# Side-chain replacements in a minibinder against a fruit fly RPAP2 homolog

A histidine is the only aromatic residue in the target site examined here. It shares the largely helical surface with several small nonpolar side chains and a cluster of aspartates and glutamates. The target was the putative RNA polymerase II subunit B1 CTD phosphatase RPAP2 homolog from the melanogaster group of fruit flies, possibly a single domain of that protein, and the binder was a 64-residue minibinder.

Target sequence: MTTEKGEQLRQQLIAAVVKKRAAIARAHEIVVRLLEPGIPEPEFLSLLCEIGPPNYSDIVDEREINKLCGYPLCSTVLENVPKQKYSISASKNKVYDITERKKFCSGYCFKASEYIKSQVPTSPLWLRDRETRPSFQLLPRNT

Starting binder sequence: SVDEIIIEVVKLYLSGNIYEAMAVRRKLLSKEERRKHFPNMTSKKNIKKVLSKLAKKYGVKPLN

Modelled complex:
Amino acid sequence: MTTEKGEQLRQQLIAAVVKKRAAIARAHEIVVRLLEPGIPEPEFLSLLCEIGPPNYSDIVDEREINKLCGYPLCSTVLENVPKQKYSISASKNKVYDITERKKFCSGYCFKASEYIKSQVPTSPLWLRDRETRPSFQLLPRNT
Amino acid sequence: SVDEIIIEVVKLYLSGNIYEAMAVRRKLLSKEERRKHFPNMTSKKNIKKVLSKLAKKYGVKPLN
């Protein structure tokens, strides 16, 4: 009995480690996939339940390195991106933190990216198979 | 050195540790160094091309 119970517990622990590693590896594959311009909306939305907010931030940062707008649905090339963290408006006597905004081609893409990132689940990746999938909403466009 | 960082990143990519390779590259290289040495890292095909060139340049052996 104890040997059989011991083996069952060992197999459960191994399965849990494998499941966790697989979920993390899957999230990393999605990060790489979302670096590519031109992803269709249905594909983008289908992948969000398999990543966490840190994974989403990595997508935005890696896209910026390659001079792509950080919003994964946008294919616009970033040009003349400011290197500074802050922007100063002498006329308004204000300092603006542009660290995140400069990663996007437009105010819309910045807002749209923040909107969808806020909907990305924060639960552990390897526990998501037991969760109800969120209905992700894209920020409406003004066209 | 920049060369030592590039070698480590290439080794991580070739061993299948893509996410760690991306993280090390982002943490230890400037944006300009990343763009110069790792251009167009936006698809599996382009990643393979860049890694082949760097592995040859720095004498990094592919893993089996």

All structures and binding outcomes described here were computed, and none was measured experimentally. Each design was made from, and compared with, the parent sequence, meaning the best one found up to that point. The starting binder could not be placed on the target with confidence, so its residues had no reliable contacts.

## R25F

The first design replaced Arg25, in the binder's second helix and without an established partner, with phenylalanine. The binding outlook for R25F was likely neutral. The placement of the binder remained uncertain, so exchanging a positive charge for an aromatic ring revealed little about this position. The starting sequence stayed as the parent.

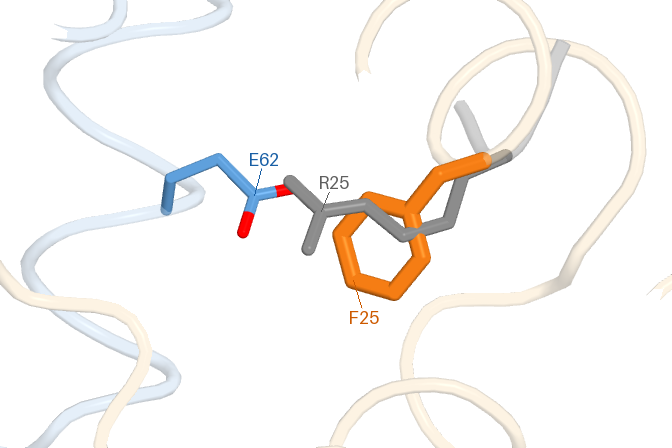
R25F near target Glu62, with the old binder laid onto the new pose; in the close-ups the old side chain is gray, the new one orange and target residues blue. The close-ups each come from a single predicted structure, whose polar contacts are dashed; a bond that most other predictions lack is treated as absent in the text.

## M22Q

Binder Met22, one turn earlier in the same helix, also had no assigned contacts and was changed to glutamine. For predicted binding to the target, M22Q was harmful, and it was discarded. No dependable binding geometry emerged. Glutamine is close to methionine in length but ends in a polar amide, so the loss of nonpolar character may have mattered.

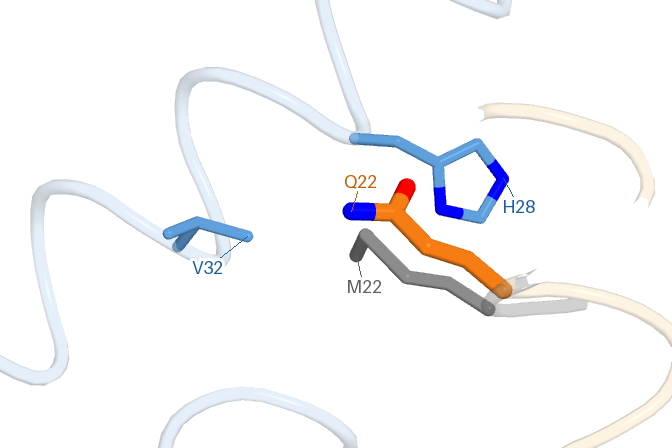
M22Q with target His28 and Val32, the old binder laid onto the new pose.

## M22Y

The same methionine was next replaced with tyrosine. By the model's reckoning, the M22Y variant was a weaker binder than the parent sequence, which was retained. Its position on the target was again unresolved. Tyrosine offers ample nonpolar surface, but its rigid ring may have fitted poorly where a flexible chain had been.

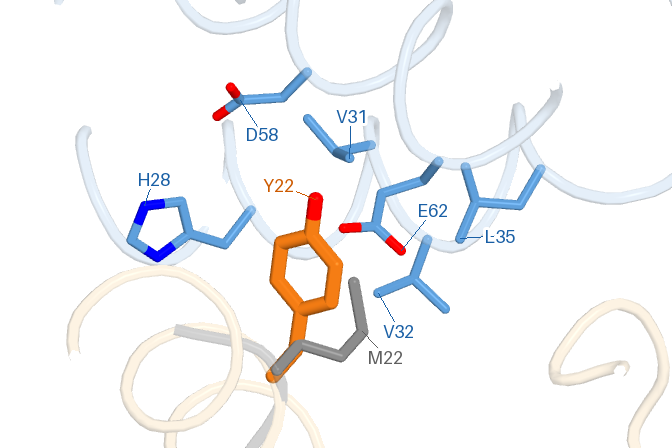
M22Y with target His28, Val31, Val32, Leu35, Asp58 and Glu62, the old binder laid onto the new pose.

## M22K

This design put lysine, another long, unbranched residue, in place of binder Met22. The binding outlook for M22K was likely negative, and the replacement was dropped. The model still could not settle on a complex. Although the site is rich in acidic residues, a positive charge at this position apparently did not make up for the loss of methionine.

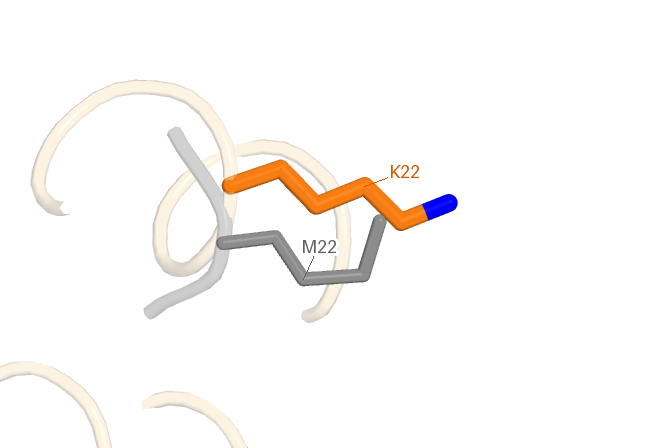
M22K, the old binder laid onto the new pose, with no target residue close enough to be drawn.

## Y19N

Binder Tyr19, near the start of the second helix and with no defined partners in the parent sequence, became asparagine. The prediction was that Y19N harmed binding, so tyrosine was kept. The variant gave no trustworthy contacts. Asparagine can form hydrogen bonds but lacks the reach and flat packing surface of a ring, which may account for the decline.

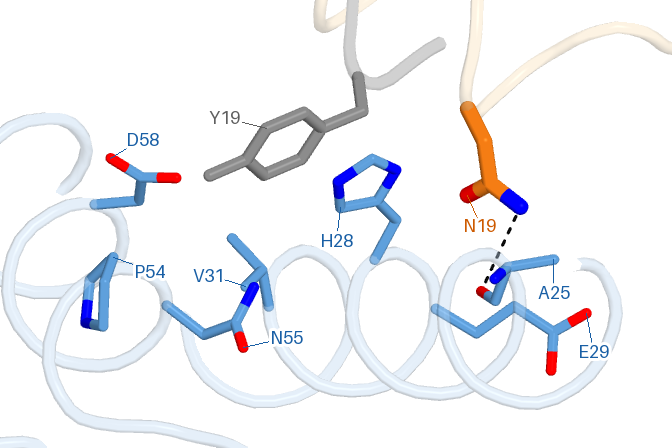
Y19N with nearby target residues, including His28, Val31, Asn55 and Asp58.

## M41G

Binder Met41 lay in the loop between the third and fourth helices, with no known contact, and was reduced to glycine. The model rated the M41G variant a weaker binder than the parent sequence, and it was set aside. Docking remained uncertain. Glycine removes the side chain and frees the backbone, so the loop may have become less able to hold a useful shape.

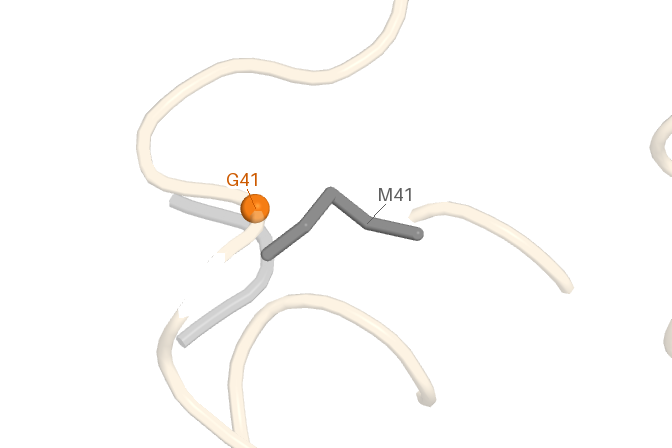
M41G, the old binder laid onto the new pose, with no target residue within drawing range.

## S43N

Ser43, in the same binder loop and likewise without a known partner, was changed to asparagine. The outlook for binding with S43N was likely neutral, leaving the parent sequence unchanged. The binder still lacked a well-defined placement. Both residues are small, polar and common in loops, which was consistent with the lack of effect.

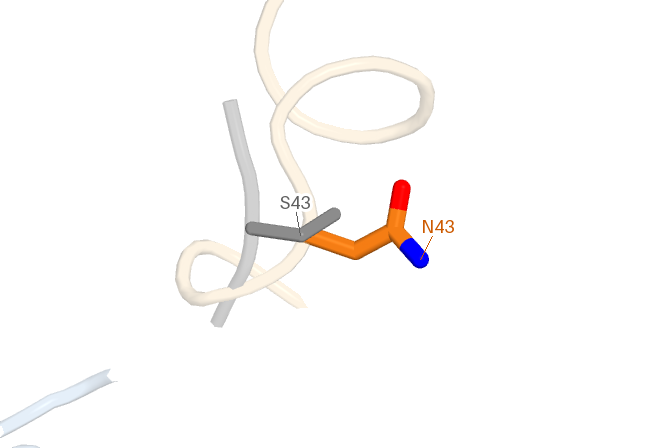
S43N, the old binder laid onto the new pose, with no target residue near enough to show.

## R26K

Arg26, in the binder's second helix, had no reliable contacts in the parent sequence and was replaced with lysine. For predicted binding, R26K was inconsequential, and it was not adopted. This variant did yield interpretable contacts, with Lys26 forming salt bridges to target Asp58 and Asp61. Lysine preserves the positive charge of arginine, so either residue could plausibly suit this acidic patch.

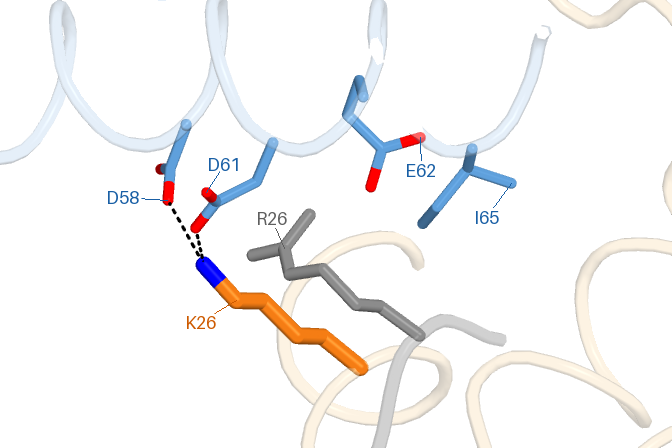
R26K with target Asp58, Asp61, Glu62 and Ile65.

## M22I

Binder Met22, still without assigned partners, was changed to isoleucine. By the model's estimate, the M22I variant bound more weakly than the parent sequence, and it was rejected. No reliable complex was obtained. Since isoleucine is also nonpolar, hydrophobicity alone did not explain the preference for methionine. Taken with the glutamine, tyrosine and lysine results, this suggested a need for a chain that is at once nonpolar, unbranched and flexible.

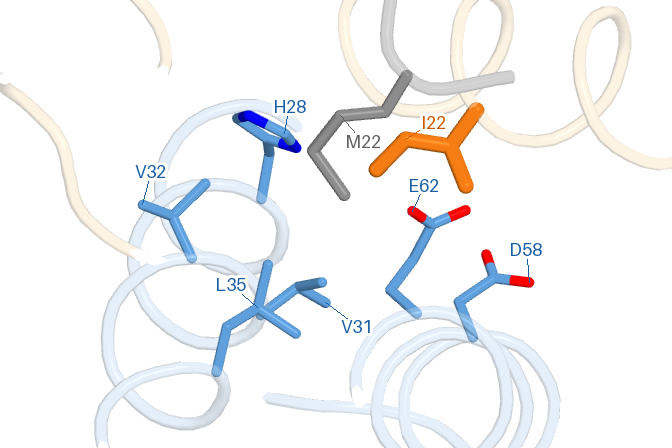
M22I with target His28, Val31, Val32, Leu35, Asp58 and Glu62.

## R26I

Binder Arg26, whose own partners remained undefined, was replaced with isoleucine. The binding outlook for R26I was likely negative, and arginine was retained. The position of this variant on the target was uncertain. A short, uncharged side chain cannot make the salt bridges seen with lysine, a plausible reason for the difference between the two replacements.

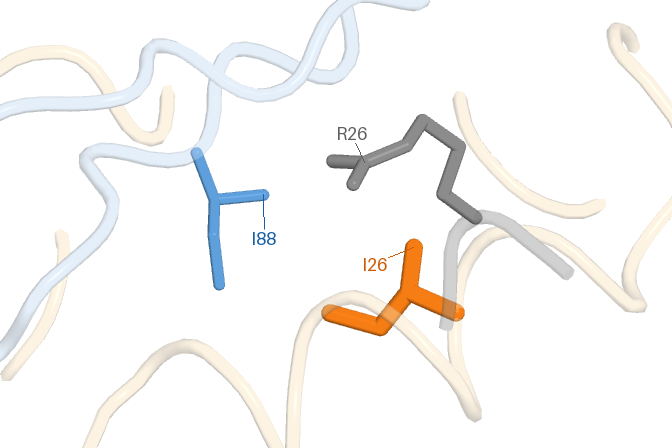
R26I near target Ile88, with the old binder laid onto the new pose.

## R26E

The next design reversed the charge of the same arginine by introducing glutamate. R26E was harmful to modelled binding and was not carried forward. It too lacked a credible placement. A carboxylate would be expected to repel target Asp58 and Asp61, and the three replacements at this position together pointed to a preference for positive charge.

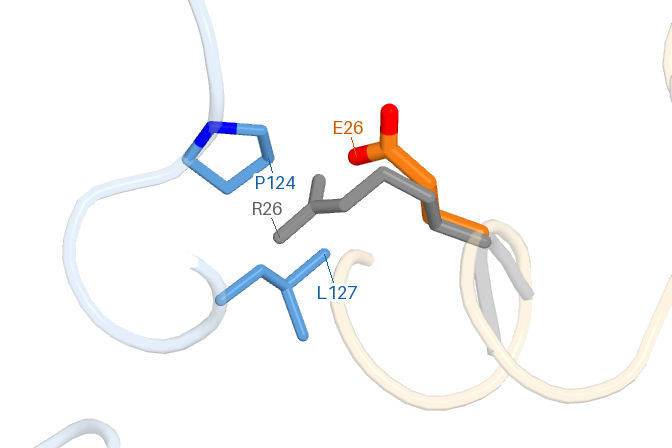
R26E near target Pro124 and Leu127, with the old binder laid onto the new pose.

## S52D

Ser52, in the binder's fourth helix, had no established contact and was changed to aspartate. By the model's reckoning, the S52D variant was a far stronger binder than the parent sequence, and it became the new parent. The binder now had a defined placement, yet Asp52 itself made no consistent contact with the target. The contacts therefore did not explain the gain. An indirect effect is possible, for example pairing with nearby lysines in the same helix to steady the binder's fold.

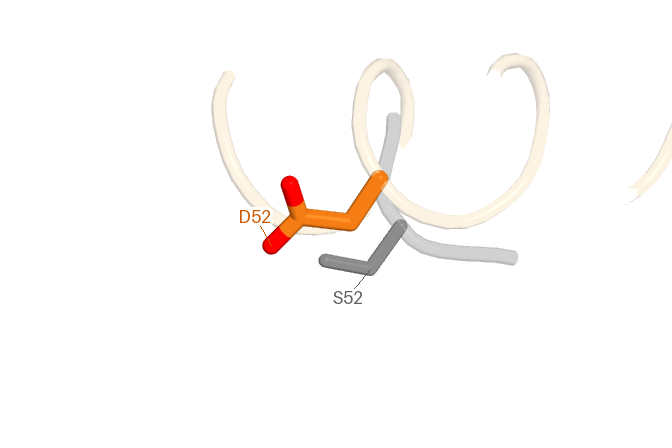
S52D, with no target residue close enough to be drawn.

## L63E

Leu63, in the binder's C-terminal tail, had no persistent contact with the target in the S52D parent and was replaced with glutamate. The binding outlook for L63E was likely negative, by a large margin, and the replacement was discarded. The binder could no longer be placed with confidence. With no direct contact to lose, one possible explanation was that the leucine packed within the binder and supported its shape, a role ill suited to a charged residue.

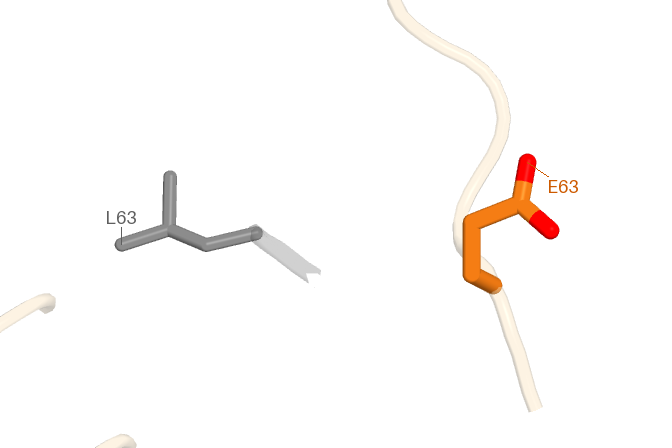
L63E, the variant laid onto the earlier design's pose, with no target residue in drawing range.

## R34L

Arg34, in the binder's third helix, formed a salt bridge with target Glu62 and packed against target Ile65. It was changed to leucine. For predicted binding to the target, R34L was beneficial, and it joined S52D in the parent sequence.

Leu34 kept the contact with Ile65 but gave up the salt bridge, and the binder shifted on the target. Binder Tyr19 left target Glu29 and Val32, came to rest against Val31 and Asp58, and gained a hydrogen bond to Asp58. Binder Met22 also lost its contact with Val32. Leucine is a natural nonpolar partner for isoleucine, and removing the salt bridge may have let the binder settle into a better position. The local and distant contributions could not be separated.

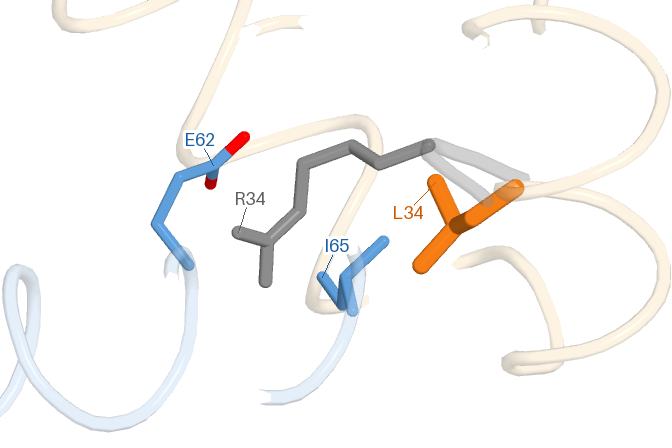
R34L with target Glu62 and Ile65.

## L63E in a second background

The glutamate replacement was repeated in the parent carrying S52D and R34L, where binder Leu63 still made no lasting target contact. The model judged this L63E variant a far weaker binder than the parent sequence, and leucine was kept. Glu63 did not engage the target either, but binder Ile47, in the fourth helix, lost its packing against target Val32. This distant change supported the inference that the tail helps to hold the binder's contact surface in shape.

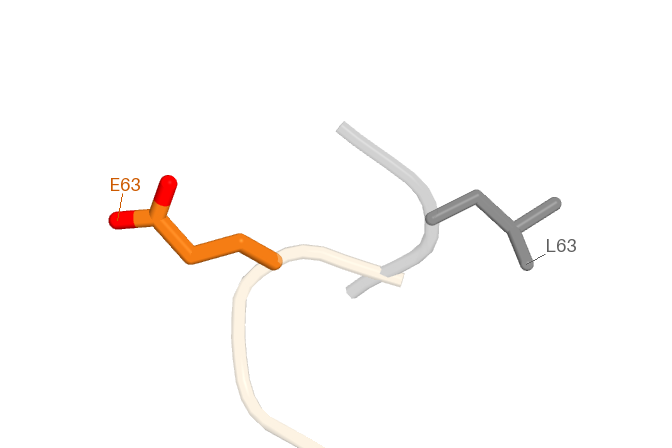
L63E, the old binder laid onto the new pose, with no target residue near enough to appear.

## Y19F

Binder Tyr19 packed against target His28, Val31 and Asp58 and formed hydrogen bonds with Asn55 and Asp58. It was replaced with phenylalanine, which lacks only the hydroxyl group. The binding outlook for Y19F was likely neutral, so the parent sequence stood. Phe19 retained all three packing contacts and lost both hydrogen bonds. Together with the decline predicted for Y19N, albeit in an earlier background, this suggested that the ring mattered more than the hydroxyl.

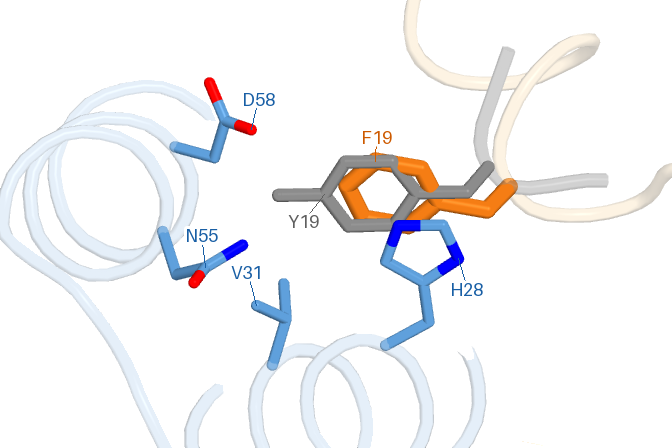
Y19F with target His28, Val31, Asn55 and Asp58.

## The resulting complex

The best design overall carried S52D and R34L. It was predicted to bind far better than the starting sequence, and its interface was modelled with confidence.

Final binder sequence: SVDEIIIEVVKLYLSGNIYEAMAVRRKLLSKEELRKHFPNMTSKKNIKKVLDKLAKKYGVKPLN

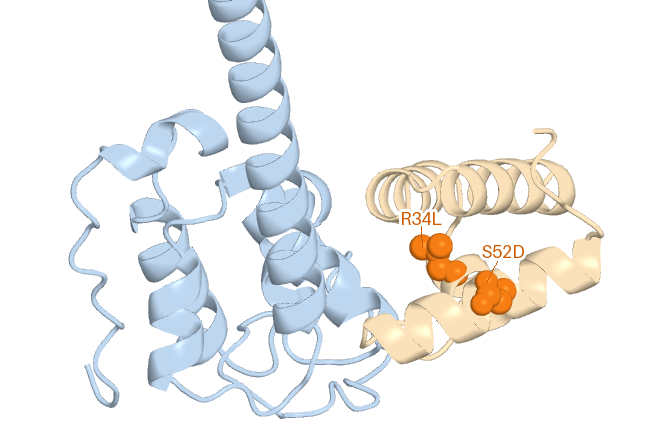
The whole final complex, with the target in pale blue, the binder in pale orange and the side chains that differ from the start as orange spheres.

## What the predictions favor at this site

The predictions favored an aromatic ring at binder position 19, lying against target His28, Val31 and Asp58, with the hydroxyl optional. Position 26 called for a long, positively charged side chain: in the final complex, Arg26 formed salt bridges with target Asp58 and Glu62 and packed against Ile65. Methionine, which rested against target Glu62, was preferred at position 22, and leucine was preferred to arginine at position 34, beside target Ile65. The comparisons at positions 22 and 26 were made before the binder had a reliable placement, so their structural explanations are less secure.

Other modelled contacts completed the interface. Binder Arg25 and Lys31 formed salt bridges with target Glu62 and Glu64, respectively, while binder Arg35 hydrogen-bonded to the backbone of Glu64 and Ile65 and packed against Ile65 and Lys67. In the binder's loop, the Met41 backbone and Thr42 met target Asn66, and Ser43 touched target Glu36. Binder Ile47 gave target Val32 a nonpolar partner. Among these, positions 25 and 43 tolerated phenylalanine and asparagine in the starting sequence, and positions 31, 35, 42 and 47 were not varied.

The predictions disfavored asparagine at position 19, polar, charged, aromatic or branched replacements at 22, isoleucine or glutamate at 26, and glycine at 41. The largest predicted effects arose at residues with no stable target contact, favoring aspartate at 52 and leucine over glutamate at 63, so positions outside the interface deserve as much care as those within it.